Interviewer: The target is MIP18 family-like domain-containing protein, from Bacteria candidate phyla.

Target sequence: MRTEEEVIEILQMIIDPEVAMDIWTLGLVRKINIIDEKNICFVITYTSQMCPAGPAIQEAIRNEMLNIGFEHATIEVTFDPPWTMPEALKTMMGL

Starting minibinder: MREEDLKAIKKIREVFEENKGKLSEEAKKQVQVLLENSENYSIEELALEVLIVAFSYRMEAEKDGASKEVIEALEKLEEAVREILKELQ

Here is the predicted structure of the unmutated complex.
């Protein structure tokens, strides 16, 4: 069964095409729920509610999960709470 | 739109226009798209998105050994946007 750490490593390779940074570092992934060997669920957000890159991000997550052996990847999108920049990223950016 | 928001957007555009000749075509294009679609963002959202783009391309430029001029142009854009974000508090 895949570990959460293995999934996180994959998420670190998925780039948000709007801002050229990976979705994990951006803090877009709120929850990873590995249900079993075939089924995984995510809760994600975007940097804004008007994110045109949203469908591309979702497709990339689904494809990468299929590539590592999942049969079903469910993605829920939420803006409650709204996205805020992760503290580690704020430090890197001098905020 | 508030006067302060328009002033912030103008500042971001000004710094971008002053430095865009030194940016990679890819970095220039991504910032242009954000600015051209500025009406779709709050000023805080827009500023954060521009900052993330500029930072991301600077990290890539430093890793790739890009010229000092390219790195400095990205740094100027980051600093201008960072100052705007601090003022929006």

Designer: All structures and binding outcomes here are computed predictions, not measurements.

Interviewer: What happens with L34M and I52M in the binder?

Designer: Predicted binding is essentially unchanged, so neither is kept. On helix 2, M34 only grazes the target's E18, where leucine packed. On helix 3, M52 retains target V19, M21, M85 and M93, trading L26 for T47 and W83. Binder Y41 also loses its hydrogen bond to E18. This hydrophobic patch seems to accommodate either side chain at 52.

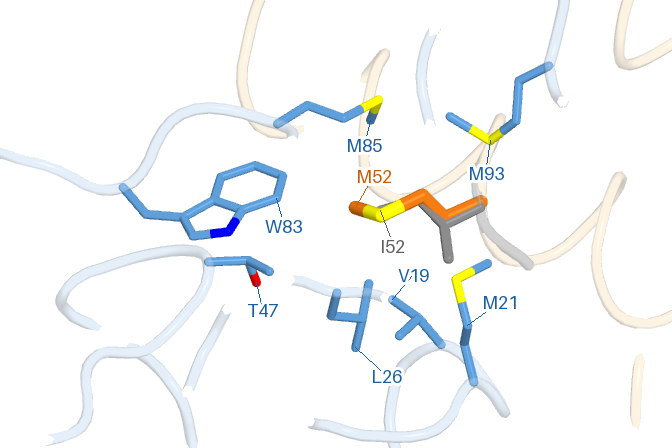
I52M beside target V19, M21, M85 and M93, with the old side chain gray, the new one orange and target residues blue. Throughout, dashed lines are the polar contacts of just the one model drawn; a bond that most other predictions lack is treated as absent in the text.

Interviewer: And V53W, on helix 3?

Designer: It ranks worse. Tryptophan packs against target V19 just as valine did, but binder S56 loses its hydrogen bond to the target's A20 backbone, and binder Y57 loses its packing on A20. The bulky ring probably pushes these neighbours away.

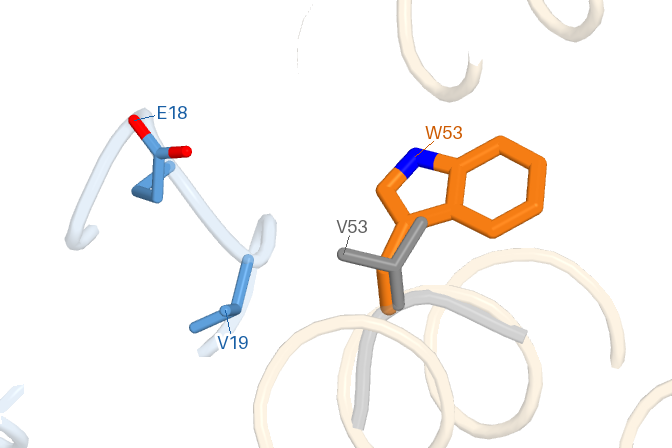
V53W beside target E18 and V19.

Interviewer: What about E49W with R82T?

Designer: This variant is a poorer predicted binder. Binder E49 hydrogen-bonded to target T47 and packed on V19, while R82, on helix 4, bonded to the target's M93 backbone. The new complex is too uncertain to read. Tryptophan may be too large or threonine too short; either could be responsible.

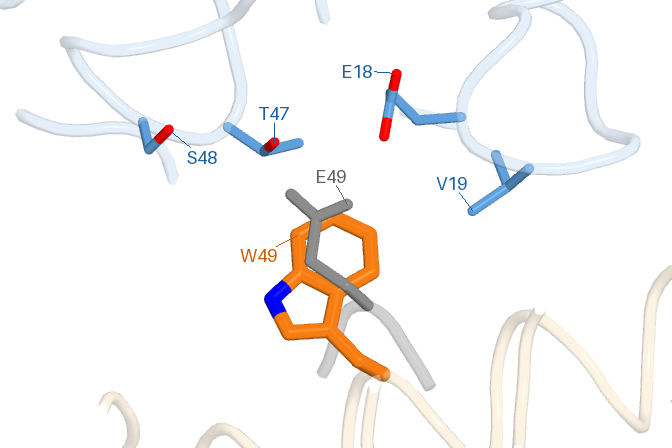
E49W beside target E18, V19, T47 and S48.

Interviewer: How do E45Y and V53T fare?

Designer: The modelled interface deteriorates sharply, leaving no reliable placement for the binder. Its E45 only brushed target T47 and S48, and V53 packed on V19. Adding a large ring at one site and a polar hydroxyl at the other could each be costly, but I can't separate them.

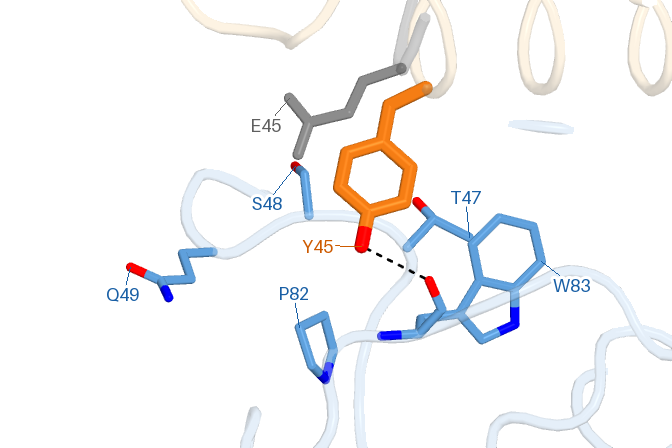
E45Y beside target T47, S48, Q49 and W83.

Interviewer: Suppose I52M is paired with V53F?

Designer: It is predicted to bind worse, again without a trustworthy arrangement. Both original residues packed against target V19. Since M52 was tolerated earlier and W53 was not, I suspect the aromatic ring at 53, though this pair doesn't isolate it.

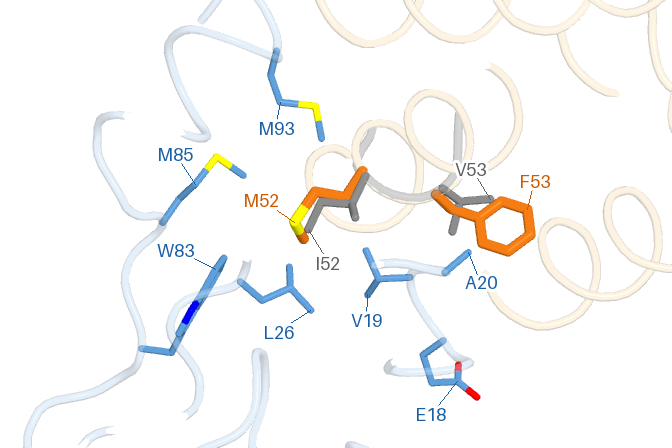
I52M and V53F beside target V19, A20, L26, M85 and M93.

Interviewer: What does L48N do?

Designer: The modelled interface improves, and this becomes the baseline. On helix 3, leucine made only glancing contact with target W83, M85 and L95, whereas asparagine packs against W83 and M85. No new hydrogen bond appears, so its compact, flat amide may simply fit better.

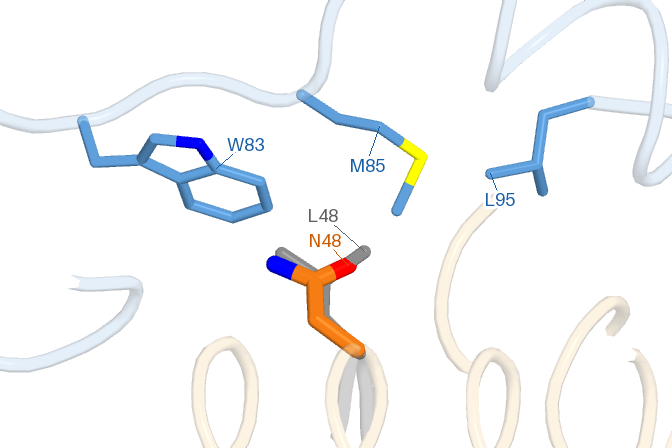
L48N beside target W83, M85 and L95.

Interviewer: And L51M with F55Y, on the same helix?

Designer: They rank about level with the baseline, which stays. M51 keeps target M93 but loses L95. Y55 preserves phenylalanine's packing on target M21, M92 and M93, suggesting that either ring suits these methionines. Binder R82 exchanges packing on target G94 for a hydrogen bond to its backbone.

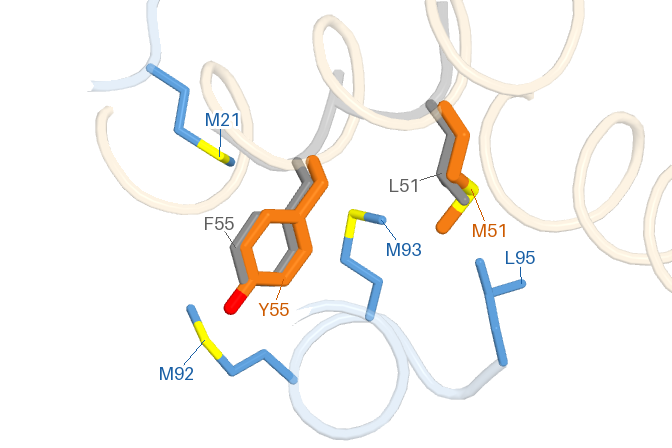
F55Y and L51M beside target M21, M92, M93 and L95.

Interviewer: What about F55L and Y57W?

Designer: Predicted binding is greatly reduced. L55 still touches target M92 and M93 but no longer reaches M21. W57 packs on target A20 as tyrosine did, and binder M59 gains contact with M92. Losing the ring at 55 is a plausible cause, since aromatic faces pair well with methionine, but the larger W57 could contribute.

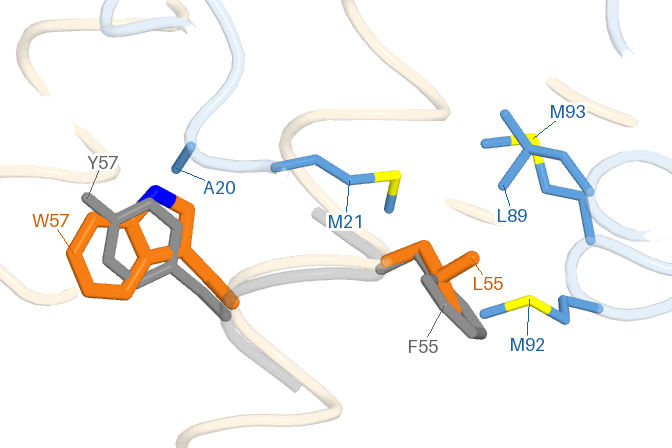
F55L and Y57W beside target A20, M21, M92 and M93.

Interviewer: How does Q30L with R82K compare?

Designer: It ranks better, and both mutations carry forward. On helix 2, position 30 gives up a hydrogen bond to the target's P17 backbone and instead packs against E18. K82 keeps arginine's bond to the M93 backbone and its packing on L95, though not on G94. Binder E49 also gains packing on target T47 and a hydrogen bond to S48. A slight reseating may explain the gain, but neither mutation can claim it alone.

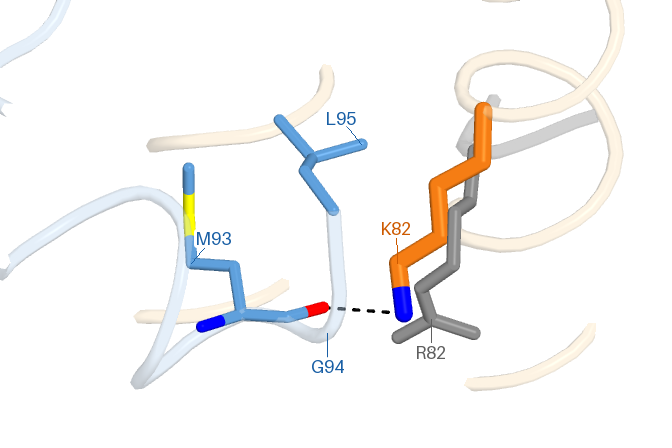
R82K beside target M93, G94 and L95.

Interviewer: And E49Q together with S56V?

Designer: Predicted binding is improved, making this the new baseline. Binder E49 sat near the target's E18, two negative charges together. Neutral glutamine hydrogen-bonds to E18 while keeping the bonds to T47 and S48. V56 replaces serine's bond to the target's A20 backbone with packing on A20 and M21, although binder L30 loses its packing on E18. Relieved repulsion and added hydrophobic contact could both help.

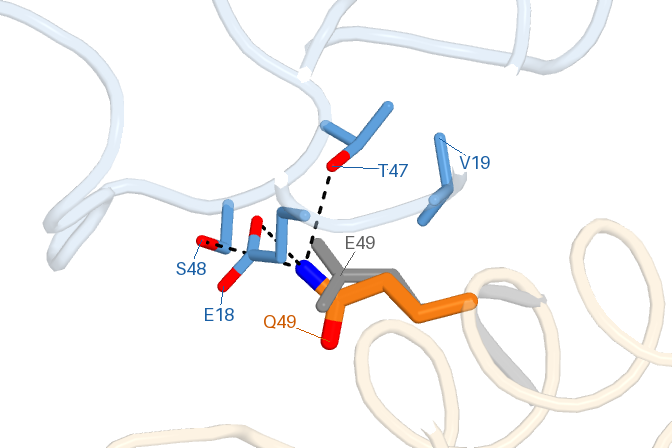
E49Q beside target E18, V19, T47 and S48.

Interviewer: What follows from Q49H and V53I in the binder?

Designer: The ranking hardly moves, so neither is adopted. Histidine keeps the hydrogen bonds to target E18 and T47 and adds packing on both, but loses the bond to S48. Binder E45 also loses its bond to the backbone of the target's own Q49. I53 packs on V19 like valine, so one extra carbon appears tolerable.

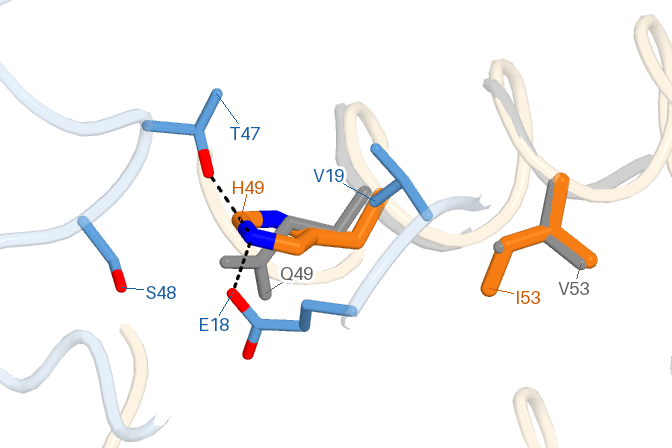
Q49H and V53I beside target E18, V19, T47 and S48.

Interviewer: And Q49H with D64N?

Designer: Predicted binding is unchanged. H49 makes the same trade of hydrogen bonds for packing. Position 64, further along helix 3, has no consistent target contact as either residue, so removing its charge probably matters little.

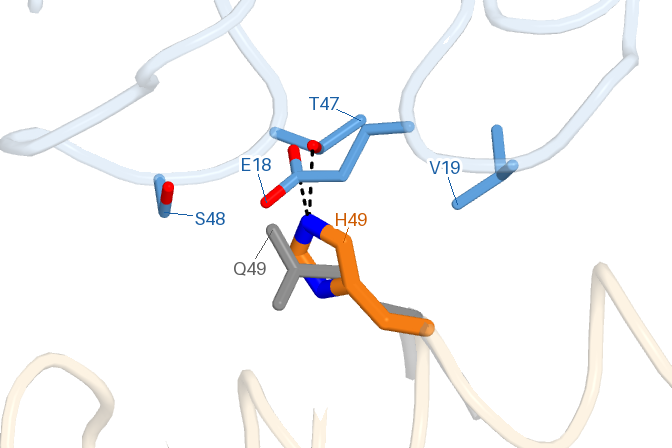
Q49H beside target E18, V19, T47 and S48.

Interviewer: What about R2S and K86R?

Designer: The variant ranks about the same and is set aside. Position 2, in the binder's opening loop, makes no lasting target contact before or after. On helix 4, R86 just grazes target G94, where lysine had no stable contact, and binder L85 gains packing on L95. These peripheral contacts apparently add little.

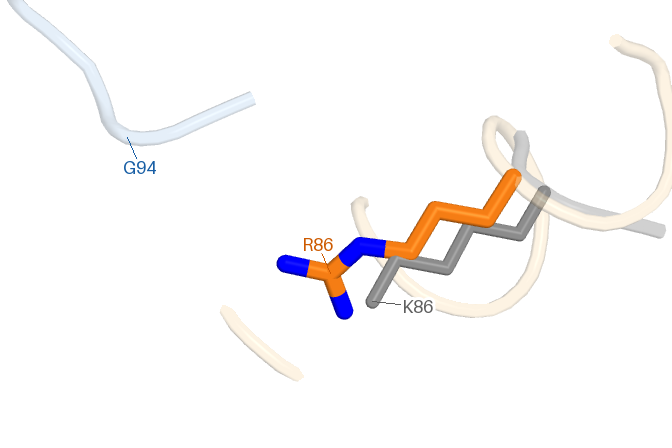
K86R beside target G94.

Interviewer: How does L6K fare?

Designer: It is predicted to bind about as well as the baseline. Neither leucine nor lysine at this helix 1 position engages the target, which probably explains why the added charge makes no difference.

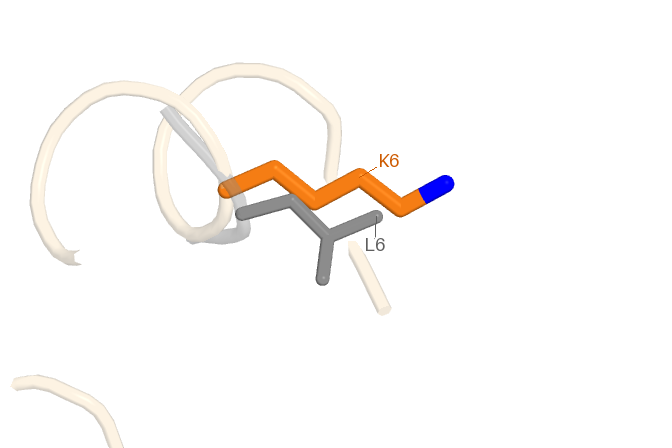
L6K, with no target residue close enough to be drawn.

Interviewer: What does Q49H do alone?

Designer: The modelled interface neither improves nor deteriorates, so glutamine stays. Histidine again bonds to target E18 and T47, while its bond to S48 and binder E45's backbone bond are missing. The ring's extra packing seems to offset those losses.

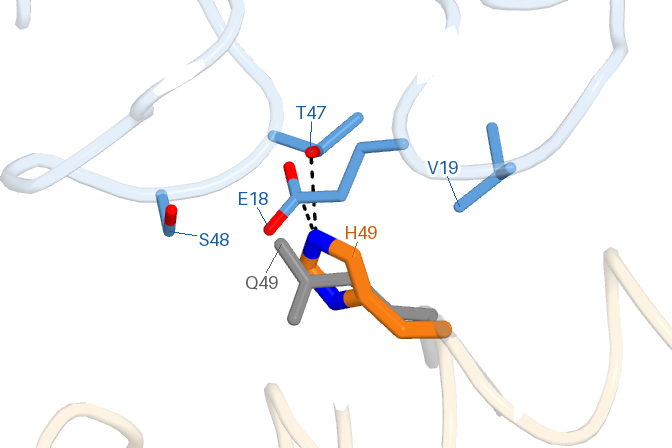
Q49H beside target E18, V19, T47 and S48.

Interviewer: And L34H with V53I?

Designer: Predicted binding stays level, and the baseline stands. H34 keeps leucine's packing on target E18 and adds a hydrogen bond to its backbone. I53 still packs on V19, and binder L30 gains contact with both E18 and V19. The contacts don't explain why these additions bring no benefit.

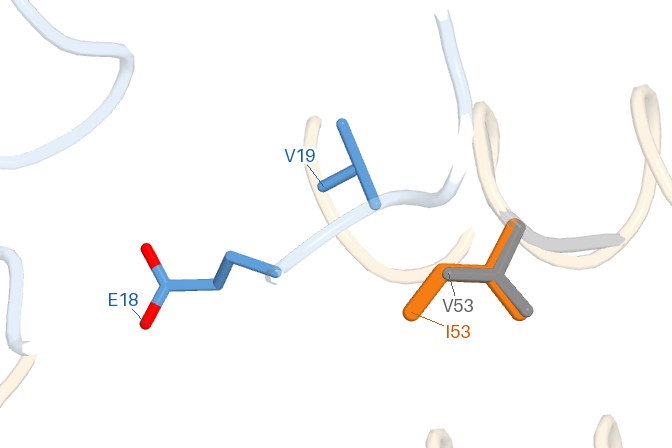
V53I beside target E18 and V19.

Interviewer: What about E3P with Q49H?

Designer: There is no appreciable change in rank, and neither is kept. Position 3 has no sustained target contact, and proline is often tolerated at the start of a helix. H49 repeats its pattern, bonding to target E18 and T47 but not S48.

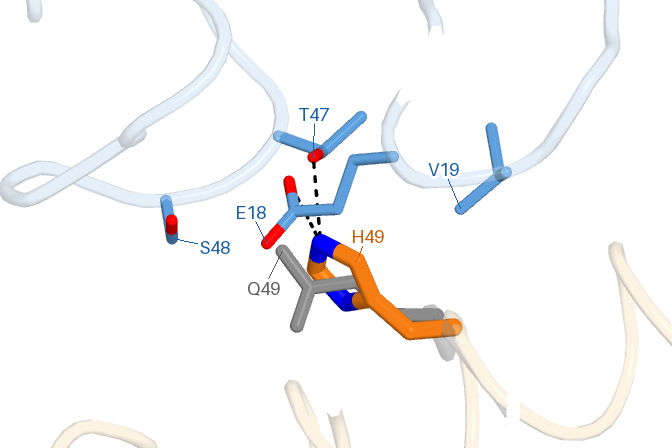
Q49H beside target E18, V19, T47 and S48.

Interviewer: Which design is best overall?

Designer: The one carrying Q30L, L48N, E49Q, S56V and R82K. It ranks far better than the start, and its predicted interface is confident.

Its sequence: MREEDLKAIKKIREVFEENKGKLSEEAKKLVQVLLENSENYSIEELANQVLIVAFVYRMEAEKDGASKEVIEALEKLEEAVKEILKELQ

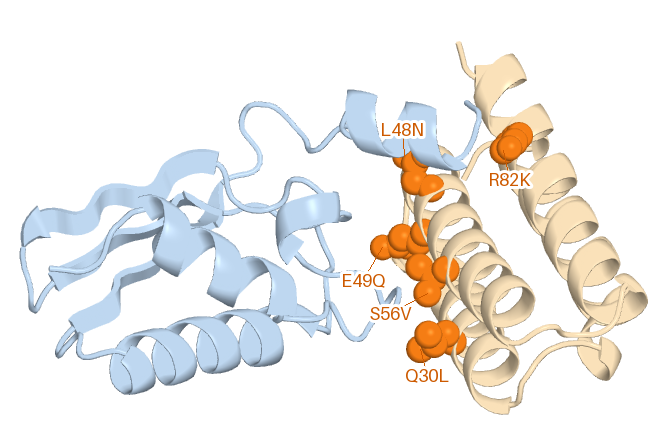
The whole final complex, with the target pale blue, the binder pale orange and side chains that differ from the start as orange spheres.

Interviewer: So what does this target want from a binder?

Designer: The predictions favor a hydrophobic face on helix 3. Binder L51, I52 and F55 cover the target's methionine-rich patch around M21, M85, M92 and M93, with an aromatic ring apparently preferred at 55. Modest aliphatic residues at 53 and 56, along with Y57, lie against the target's V19 to M21 loop.

Around that core, they favor asparagine at 48 against target W83 and M85, and a neutral hydrogen-bonding residue at 49, glutamine or histidine, facing E18 and T47. Binder L34 and Y41 also hold E18, while lysine or arginine at 82 reaches the M93 backbone.

Avoid bulky rings at 53. With less certainty, because those changes came in pairs, also avoid negative charge at 49, large aromatics at 45 or 49, threonine at 53 or 82, and losing the ring at 55.